Target, a carbohydrate binding module family 25 domain-containing protein: MIQGWSDTPKGVEVRPAGFNEVNIIYNGLLAKSGADQVYLHCGFGDPKNWQNVNTIKMERTQRGWESTLRMQNGMMSFCFKDSANNWDNNNGYNWTVRA

Starting antibody Fv, numbered sequentially along each chain: VH: EVQLVQSGAEVKKPGSSVKVSCKASGYTFTRYGHSWVRQAPGQGLEWMGEIVLFIDLTYYAQKFQGRVTITADESTSTAYMELSSLRSEDTAVYYCARGSLVIGGFPYWGQGTLVTVSS VL: NFMLTQPHSVSESPGKTVTISCTRSSGSISSSTVQWYQQRPGSAPTTVIYRNSNRPSGVPDRFSGSIDSSSNSASLTISGLKTEDEADYYCQSYDDSVLEYVFGGGTKLTVL

Structure prediction before any mutation:
């Protein structure tokens, strides 16, 4: 079962979103800097060797920038980029969610 | 202090390859993207590609796909750009440039490396 | 894929104001941010404007940047022009459809 969490200082929130899905909500450095579009950049498996890497266009909502994703077994690693190729990568550590 | 120090000028023959280095200091190397940008004499700036170590990906401009290889050595904080099958029109100054996290573009540049391709 | 078009050269007298345009050929200028670089002969480029209108520390406030959605362009404006401003100027944006940085062709500013 996926447990939700938040990294409030860095503006990242993970919520369970039905069976085997997570909702990522972003209000971090890119959003605070006025980004016109935020992308979720994510991968699965070993955090040092990402598999099934994808860059997902996030939706702007009243809660911030959002995406809902289907989890694969194990760990998802992720960070964010904007339309100008700026990155918010948690000071290089990224973020992780275990399924 | 952020610094990017590049290898020295090179003279190459057509058909050969060149590999330019860019040693970074004053920041955590793996937390930023590193790009290569070239400038032919009297011409404008042309982006070639970027290595993004924190996601372990490398991006190439379509124009250079198949001829350029960008790599890095994390233990020495050094980025490399190799351009193969050199032609006279590859004569240019080659810059490395550090990407940004939130400000956009390239806040820091190396001093440039002149590569001259002549027979 | 889009291009950024700049005038090849502009000139103006000391103390006056010059504006350098940067027009995007397709898609919206507002879909990414625009940076501006100054390059003096023999030197690497340096940033004078980032994220459309912000100045890095050490860049005088006579440098300003703006976006005009109706003409699909960015502008660098230098007021109170000084002879030391004579340089090449490049705009830069990012094409997120092909994951490439895009530079304008460059503008040579001459201070008469």
């Amino acid at each position: 079962m996926i447990q939700g969490w938040s990294d409030t200082p860095k503006g990242v929130e993970v919520r369970p979103a039905g069976f085997n899905e997570v909702n990522i909500i972003y209000n971090g450095l890119l959003a605070k800097s006025g980004a016109d579009q935020v992308y979720l950049h994510c991968g699965f498996g070993d955090p040092k060797n990402w598999q099934n890497v994808n860059t997902i266009k996030m939706e702007r909502t009243q809660r911030g920038w959002e995406s809902t994703l289907r989890m694969q077994n194990g760990m998802m690693s992720f960070c964010f980029k904007d339309s100008a190729n700026n990155w918010d990568n948690n000071n290089g550590y990224n973020w992780t969610v275990r399924a | 202090e952020v610094q990017l120090v590049q290898s020295g000028a090179e003279v190459k023959k057509p058909g050969s390859s060149v590999k330019v280095s860019c040693k970074a200091s004053g920041y955590t190397f793996t937390r930023y993207g590193h790009s290569w940008v070239r400038q032919a004499p009297g011409q404008g700036l042309e982006w070639m590609g970027e290595i993004v170590l924190f996601i372990d990906l490398t991006y190439y401009a379509q124009k250079f796909q198949g001829r350029v290889t960008i790599t890095a050595d994390e233990s020495t904080s050094t980025a490399y750009m190799e351009l193969s099958s050199l032609r006279s029109e590859d004569t240019a100054v080659y810059y490395c440039a550090r990407g940004s996290l939130v400000i956009g573009g390239f806040p820091y540049w190396g001093q440039g490396t002149l590569v001259t391709v002549s027979s | 894929n889009f291009m950024l078009t700049q005038p090849h050269s502009v000139s103006e007298s000391p103390g006056k104001t010059v504006t350098i345009s940067c027009t995007r050929s397709s898609g919206s200028i507002s879909s990414s941010t625009v940076q501006w670089y100054q390059q003096r002969p023999g030197s690497a480029p340096t940033t004078v404007i980032y994220r459309n209108s912000n100045r890095p520390s050490g860049v005088p406030d006579r440098f300003s940047g703006s976006i005009d959605s109706s003409s699909n362009s960015a502008s660098l404006t230098i007021s109170g022009l000084k002879t030391e401003d004579e340089a090449d100027y490049y705009c830069q944006s990012y094409d997120d459809s092909v994951l490439e940085y895009v530079f304008g062709g460059g503008t040579k500013l001459t201070v008469l």

All structures and binding outcomes here were computed, not measured.

## Round 1

Heavy G104L and light T33D together ranked far worse than the starting sequence. Heavy G104 had hydrogen-bonded to target N86 through its backbone, and light T33 had rested against target A84. The variant could not be placed reliably on the target, so its contacts were unknown, and this round did not separate the two substitutions.

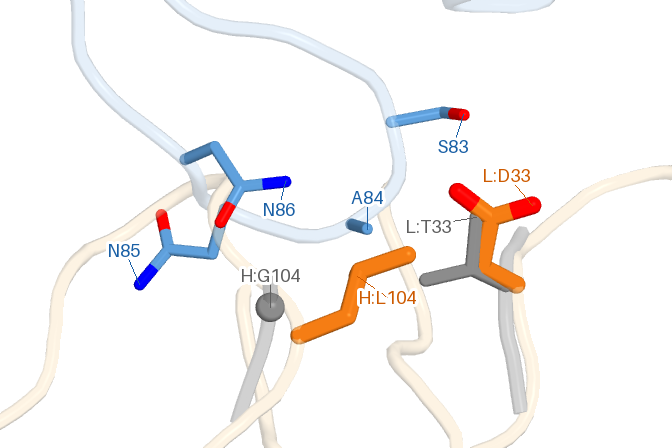
Light T33D and heavy G104L overlaid on the parent's pose near target A84 and N86, with old side chains gray, new ones orange and target residues blue. These views use one predicted model apiece and draw its polar contacts as dashes; the text goes by what most predictions agree on, which may be fewer bonds.

## Round 2

Light Y94S produced a large predicted loss. This CDR-L3 tyrosine had lain against target A84 and N85 and hydrogen-bonded to the latter. No dependable complex emerged with serine, whose short side chain probably could replace neither the ring's surface nor its reach.

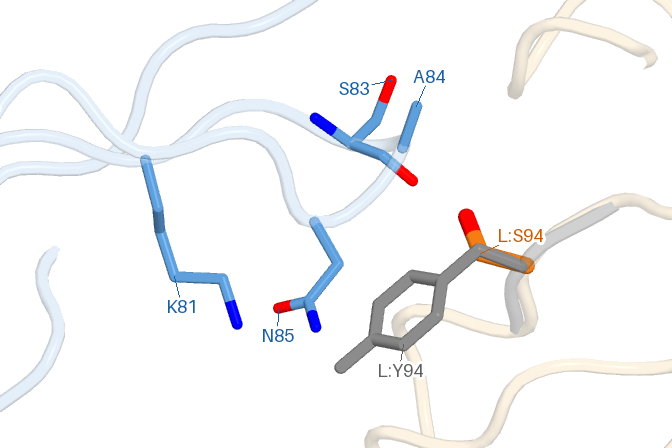
Light Y94S superimposed on the parent's pose, beside target A84 and N85.

## Round 3

Light Y101W ranked about level with the parent sequence and was not kept. Tryptophan preserved the CDR-L3 tyrosine's packing against target N85 but not its hydrogen bond. New contacts elsewhere, including a bond from light Y94 to target K81, may have compensated.

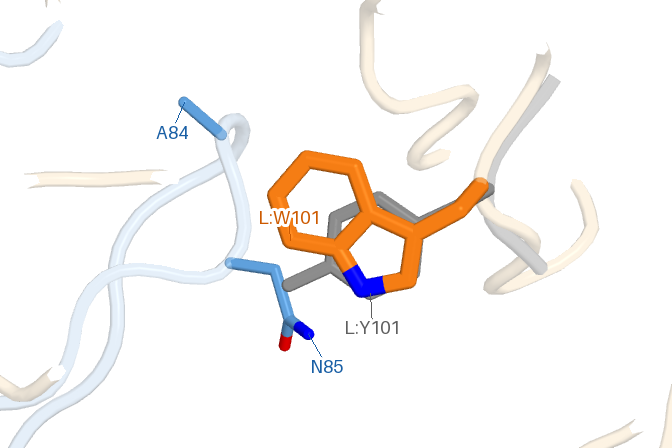
Light Y101W with target A84 and N85.

## Round 4

The predicted effect of light S30M was neutral, and the starting sequence remained the parent. Serine and methionine both only grazed target D36, suggesting that this CDR-L1 position was too peripheral for a longer side chain to help.

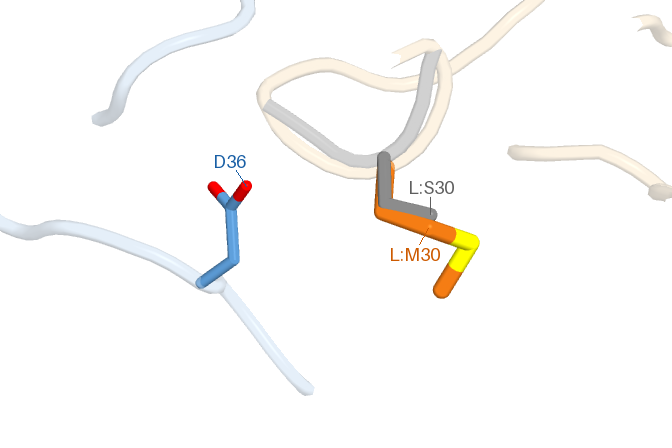
Light S30M near target D36.

## Round 5

Heavy D56N ranked better and entered the parent sequence. The CDR-H2 aspartate had made no consistent target contact, and asparagine only brushed target K48. So faint a contact did not explain the gain, although removing an unpaired charge may have lowered the cost of shedding water.

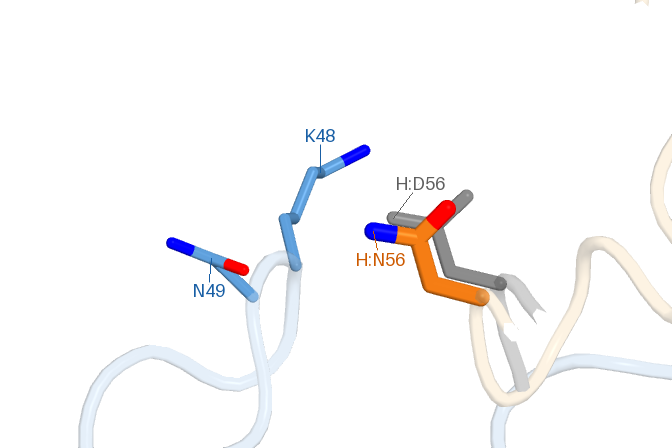
Heavy D56N beside target K48 and N49.

## Round 6

Heavy L57E brought a large predicted gain and was carried forward. Leucine had only skimmed target H41 and V53, whereas glutamate hydrogen-bonded to H41. A carboxylate is a good acceptor for a histidine ring NH, and this CDR-H2 pairing apparently outweighed the loss of a bond from heavy R31 to the backbone of target N91.

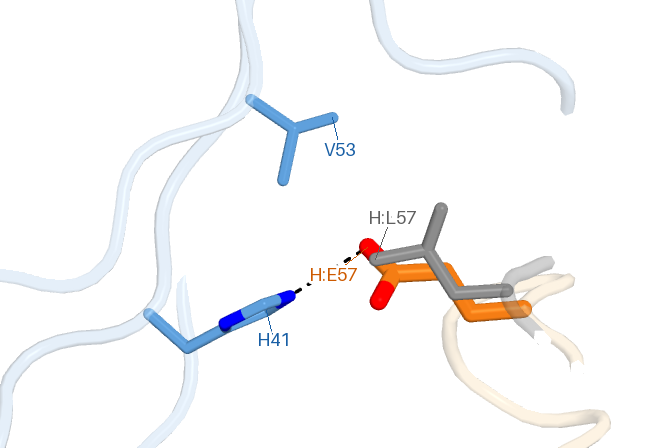
Heavy L57E with target H41 and V53.

## Round 7

Heavy F54L had a strongly negative predicted effect. The CDR-H2 phenylalanine had nestled against target W87, N89 and G92 while its backbone bonded to target N94. The leucine variant's placement was uncertain, but the result suggested that this surface needed a broad aromatic ring and that hydrophobicity alone was insufficient.

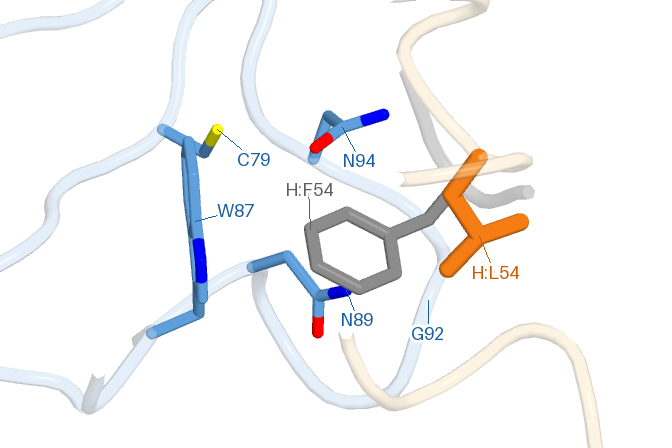
Heavy F54L among target W87, N89, G92 and N94.

## Round 8

Heavy G104N ranked worse than the parent sequence. In place of glycine's backbone bond to target N86, asparagine made a side-chain bond and packed against it. However, heavy S100 lost its bond to that same residue, and heavy L101 lost its backbone pairing with target W87. Fitting in a side chain seemed to disturb the rest of CDR-H3.

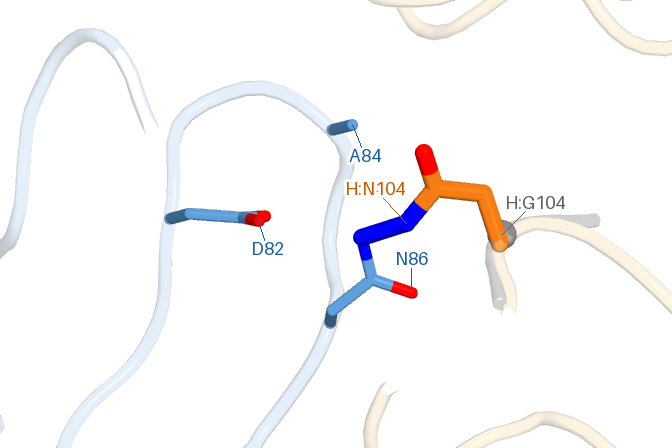
Heavy G104N near target D82, A84 and N86.

## Round 9

Light Y94A ranked far worse. Alanine gave up the tyrosine's packing against target A84 and N85 and its bond to N85, leaving a glancing contact with target S83. Nearby backbone bonds also changed partners, with target W87 passing from heavy L101 to heavy S100 and target S83 from light S31 to light T33. The tyrosine therefore appeared to help hold both chains in register.

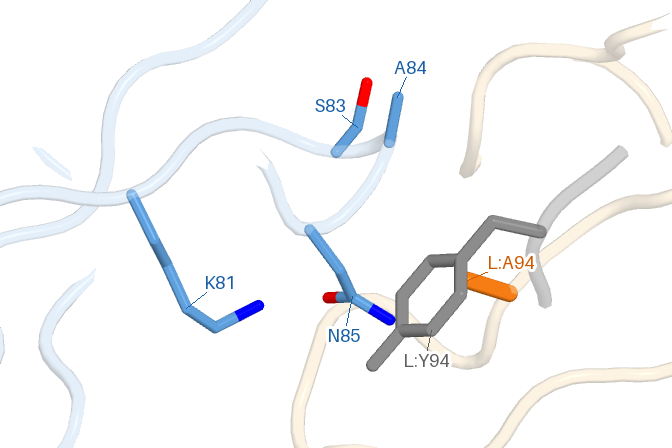
Light Y94A with target S83, A84 and N85.

## Round 10

Combining heavy T28N with light S31G gave neither a predicted gain nor a loss, and neither was retained. Heavy position 28, in CDR-H1, had no stable target contact before or after. Light position 31 bonded to target S83 through its backbone, which glycine could still do.

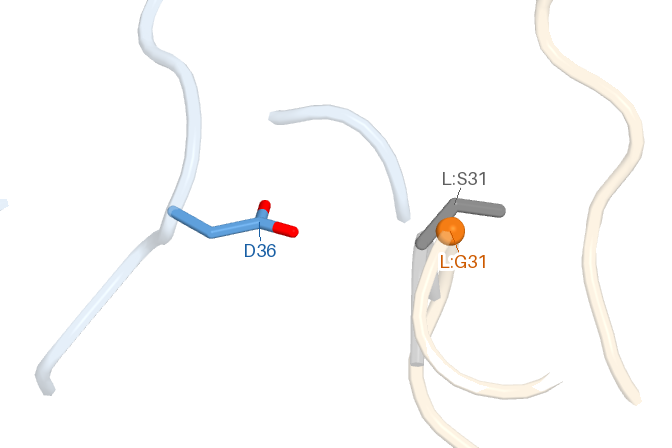
Light S31G near target D36.

## Round 11

The predicted effect of heavy G99N with heavy I103K was positive, and both CDR-H3 substitutions joined the parent sequence. Asparagine just reached target N85, where glycine had made no lasting contact, while lysine touched target N86 as lightly as isoleucine had. Heavy R31 regained its bond to the target N91 backbone and settled against target G92, but heavy S100 lost its bond to target N86. The benefit may have been indirect and could not be assigned to either substitution.

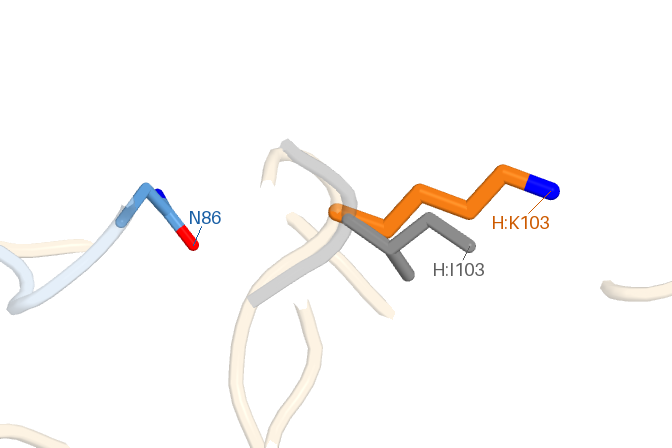
Heavy I103K beside target N86.

## Round 12

Heavy Y59L with light D96T left the ranking essentially unchanged, so the parent sequence stood. Leucine dropped the tyrosine's marginal contact with target H41, and threonine sat against target S83 as aspartate had. Some hydrogen bonds shifted elsewhere, but neither the ring nor the charge appeared essential.

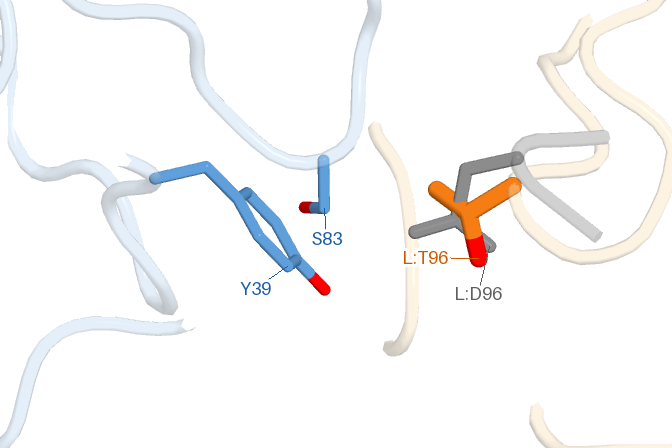
Light D96T with target Y39 and S83.

## Round 13

On its own, light S31G again ranked about the same and was set aside. The backbone bond to target S83 persisted, supporting the view that the serine side chain contributed little.

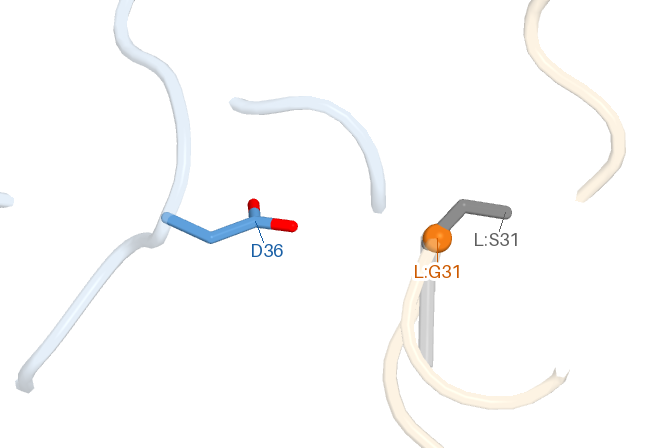
The single substitution light S31G, shown with target D36.

## Round 14

Heavy N99G and heavy V102A together gave a predicted loss. Reverting to glycine removed the slight contact with target N85. Valine had loosely touched target L29, L30, S33, N86 and W87, whereas alanine packed against L29 alone. Either the missing asparagine or the narrower coverage could have been responsible.

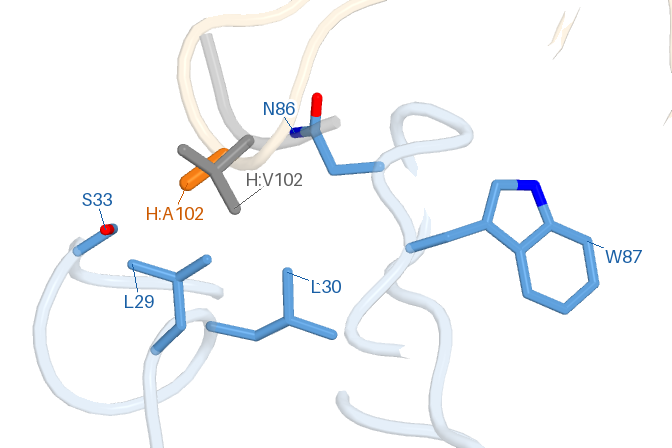
Heavy V102A among target L29, L30, S33, N86 and W87.

## Round 15

Heavy G104L alone caused a large predicted loss. Leucine lay against target N86, but glycine's backbone bond to it disappeared, and new packing between heavy V52 and target W87 did not make up the difference. With asparagine also unfavorable, the loop probably depended on glycine's small size or backbone freedom. This substitution could have accounted for round 1, leaving the effect of light T33D unresolved.

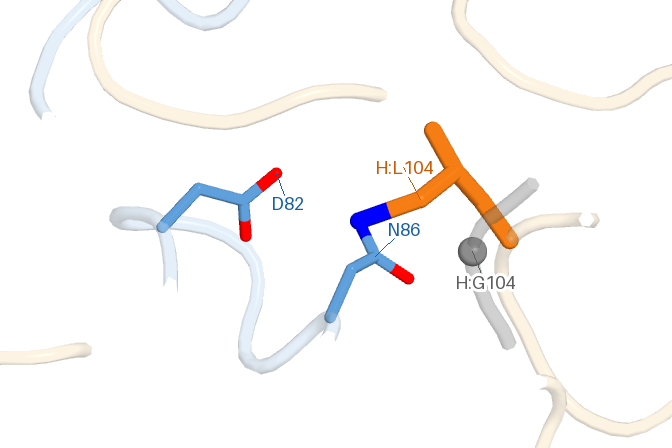
Heavy G104L near target D82 and N86.

## Round 16

Light S32D with light R51K ranked worse and was not adopted. Aspartate kept serine's packing against target A84 and added a bond to its backbone. In CDR-L2, arginine had packed against target S33 and bonded to its backbone, but lysine scarcely reached it. Losing the longer, multi-donor side chain was a plausible cause, although a cost from the new negative charge could not be excluded.

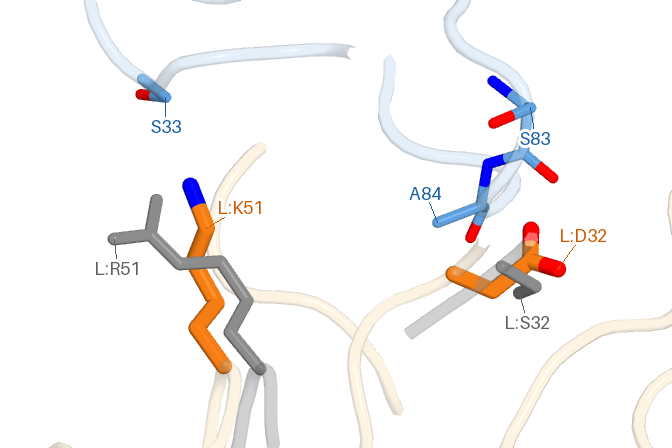
Light R51K and light S32D with target S33, S83 and A84.

## The resulting design

The best design was the parent sequence established in round 11. It carried heavy D56N, L57E, G99N and I103K with an unchanged light chain, and ranked far better than the start. Its interface was confidently predicted, and in it heavy N56 hydrogen-bonded to the backbone of target K48.

Final sequence: VH: EVQLVQSGAEVKKPGSSVKVSCKASGYTFTRYGHSWVRQAPGQGLEWMGEIVLFINETYYAQKFQGRVTITADESTSTAYMELSSLRSEDTAVYYCARNSLVKGGFPYWGQGTLVTVSS VL: NFMLTQPHSVSESPGKTVTISCTRSSGSISSSTVQWYQQRPGSAPTTVIYRNSNRPSGVPDRFSGSIDSSSNSASLTISGLKTEDEADYYCQSYDDSVLEYVFGGGTKLTVL

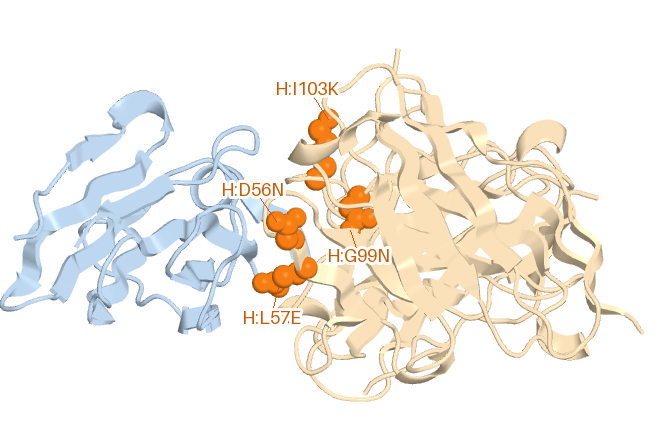
The whole final complex, with the target pale blue, the binder pale orange and side chains that differ from the start as orange spheres.

## What the predictions favored

The predictions favored a binder that engaged target S83 through W87 with both chains. Light position 94 needed tyrosine's packing and hydrogen bond at target A84 and N85, with heavy E50 and light Y101 also bonding to N85. Heavy position 104 did best as glycine, its backbone meeting target N86 while that of heavy L101 paired with target W87.

In CDR-H2, the preferred arrangement was an aromatic ring at heavy 54 against target W87, a neutral amide at heavy 56 and a carboxylate at heavy 57 facing target H41. Heavy N99, V102 and K103 and light R51 also looked worth keeping, though they were tested only in paired substitutions. Light positions 30, 31, 96 and 101 and heavy positions 28 and 59 tolerated the replacements tried, without a predicted gain.

The clearest changes to avoid were shrinking light Y94, replacing the heavy F54 ring with leucine and adding a side chain at heavy G104, even one that made new contacts of its own.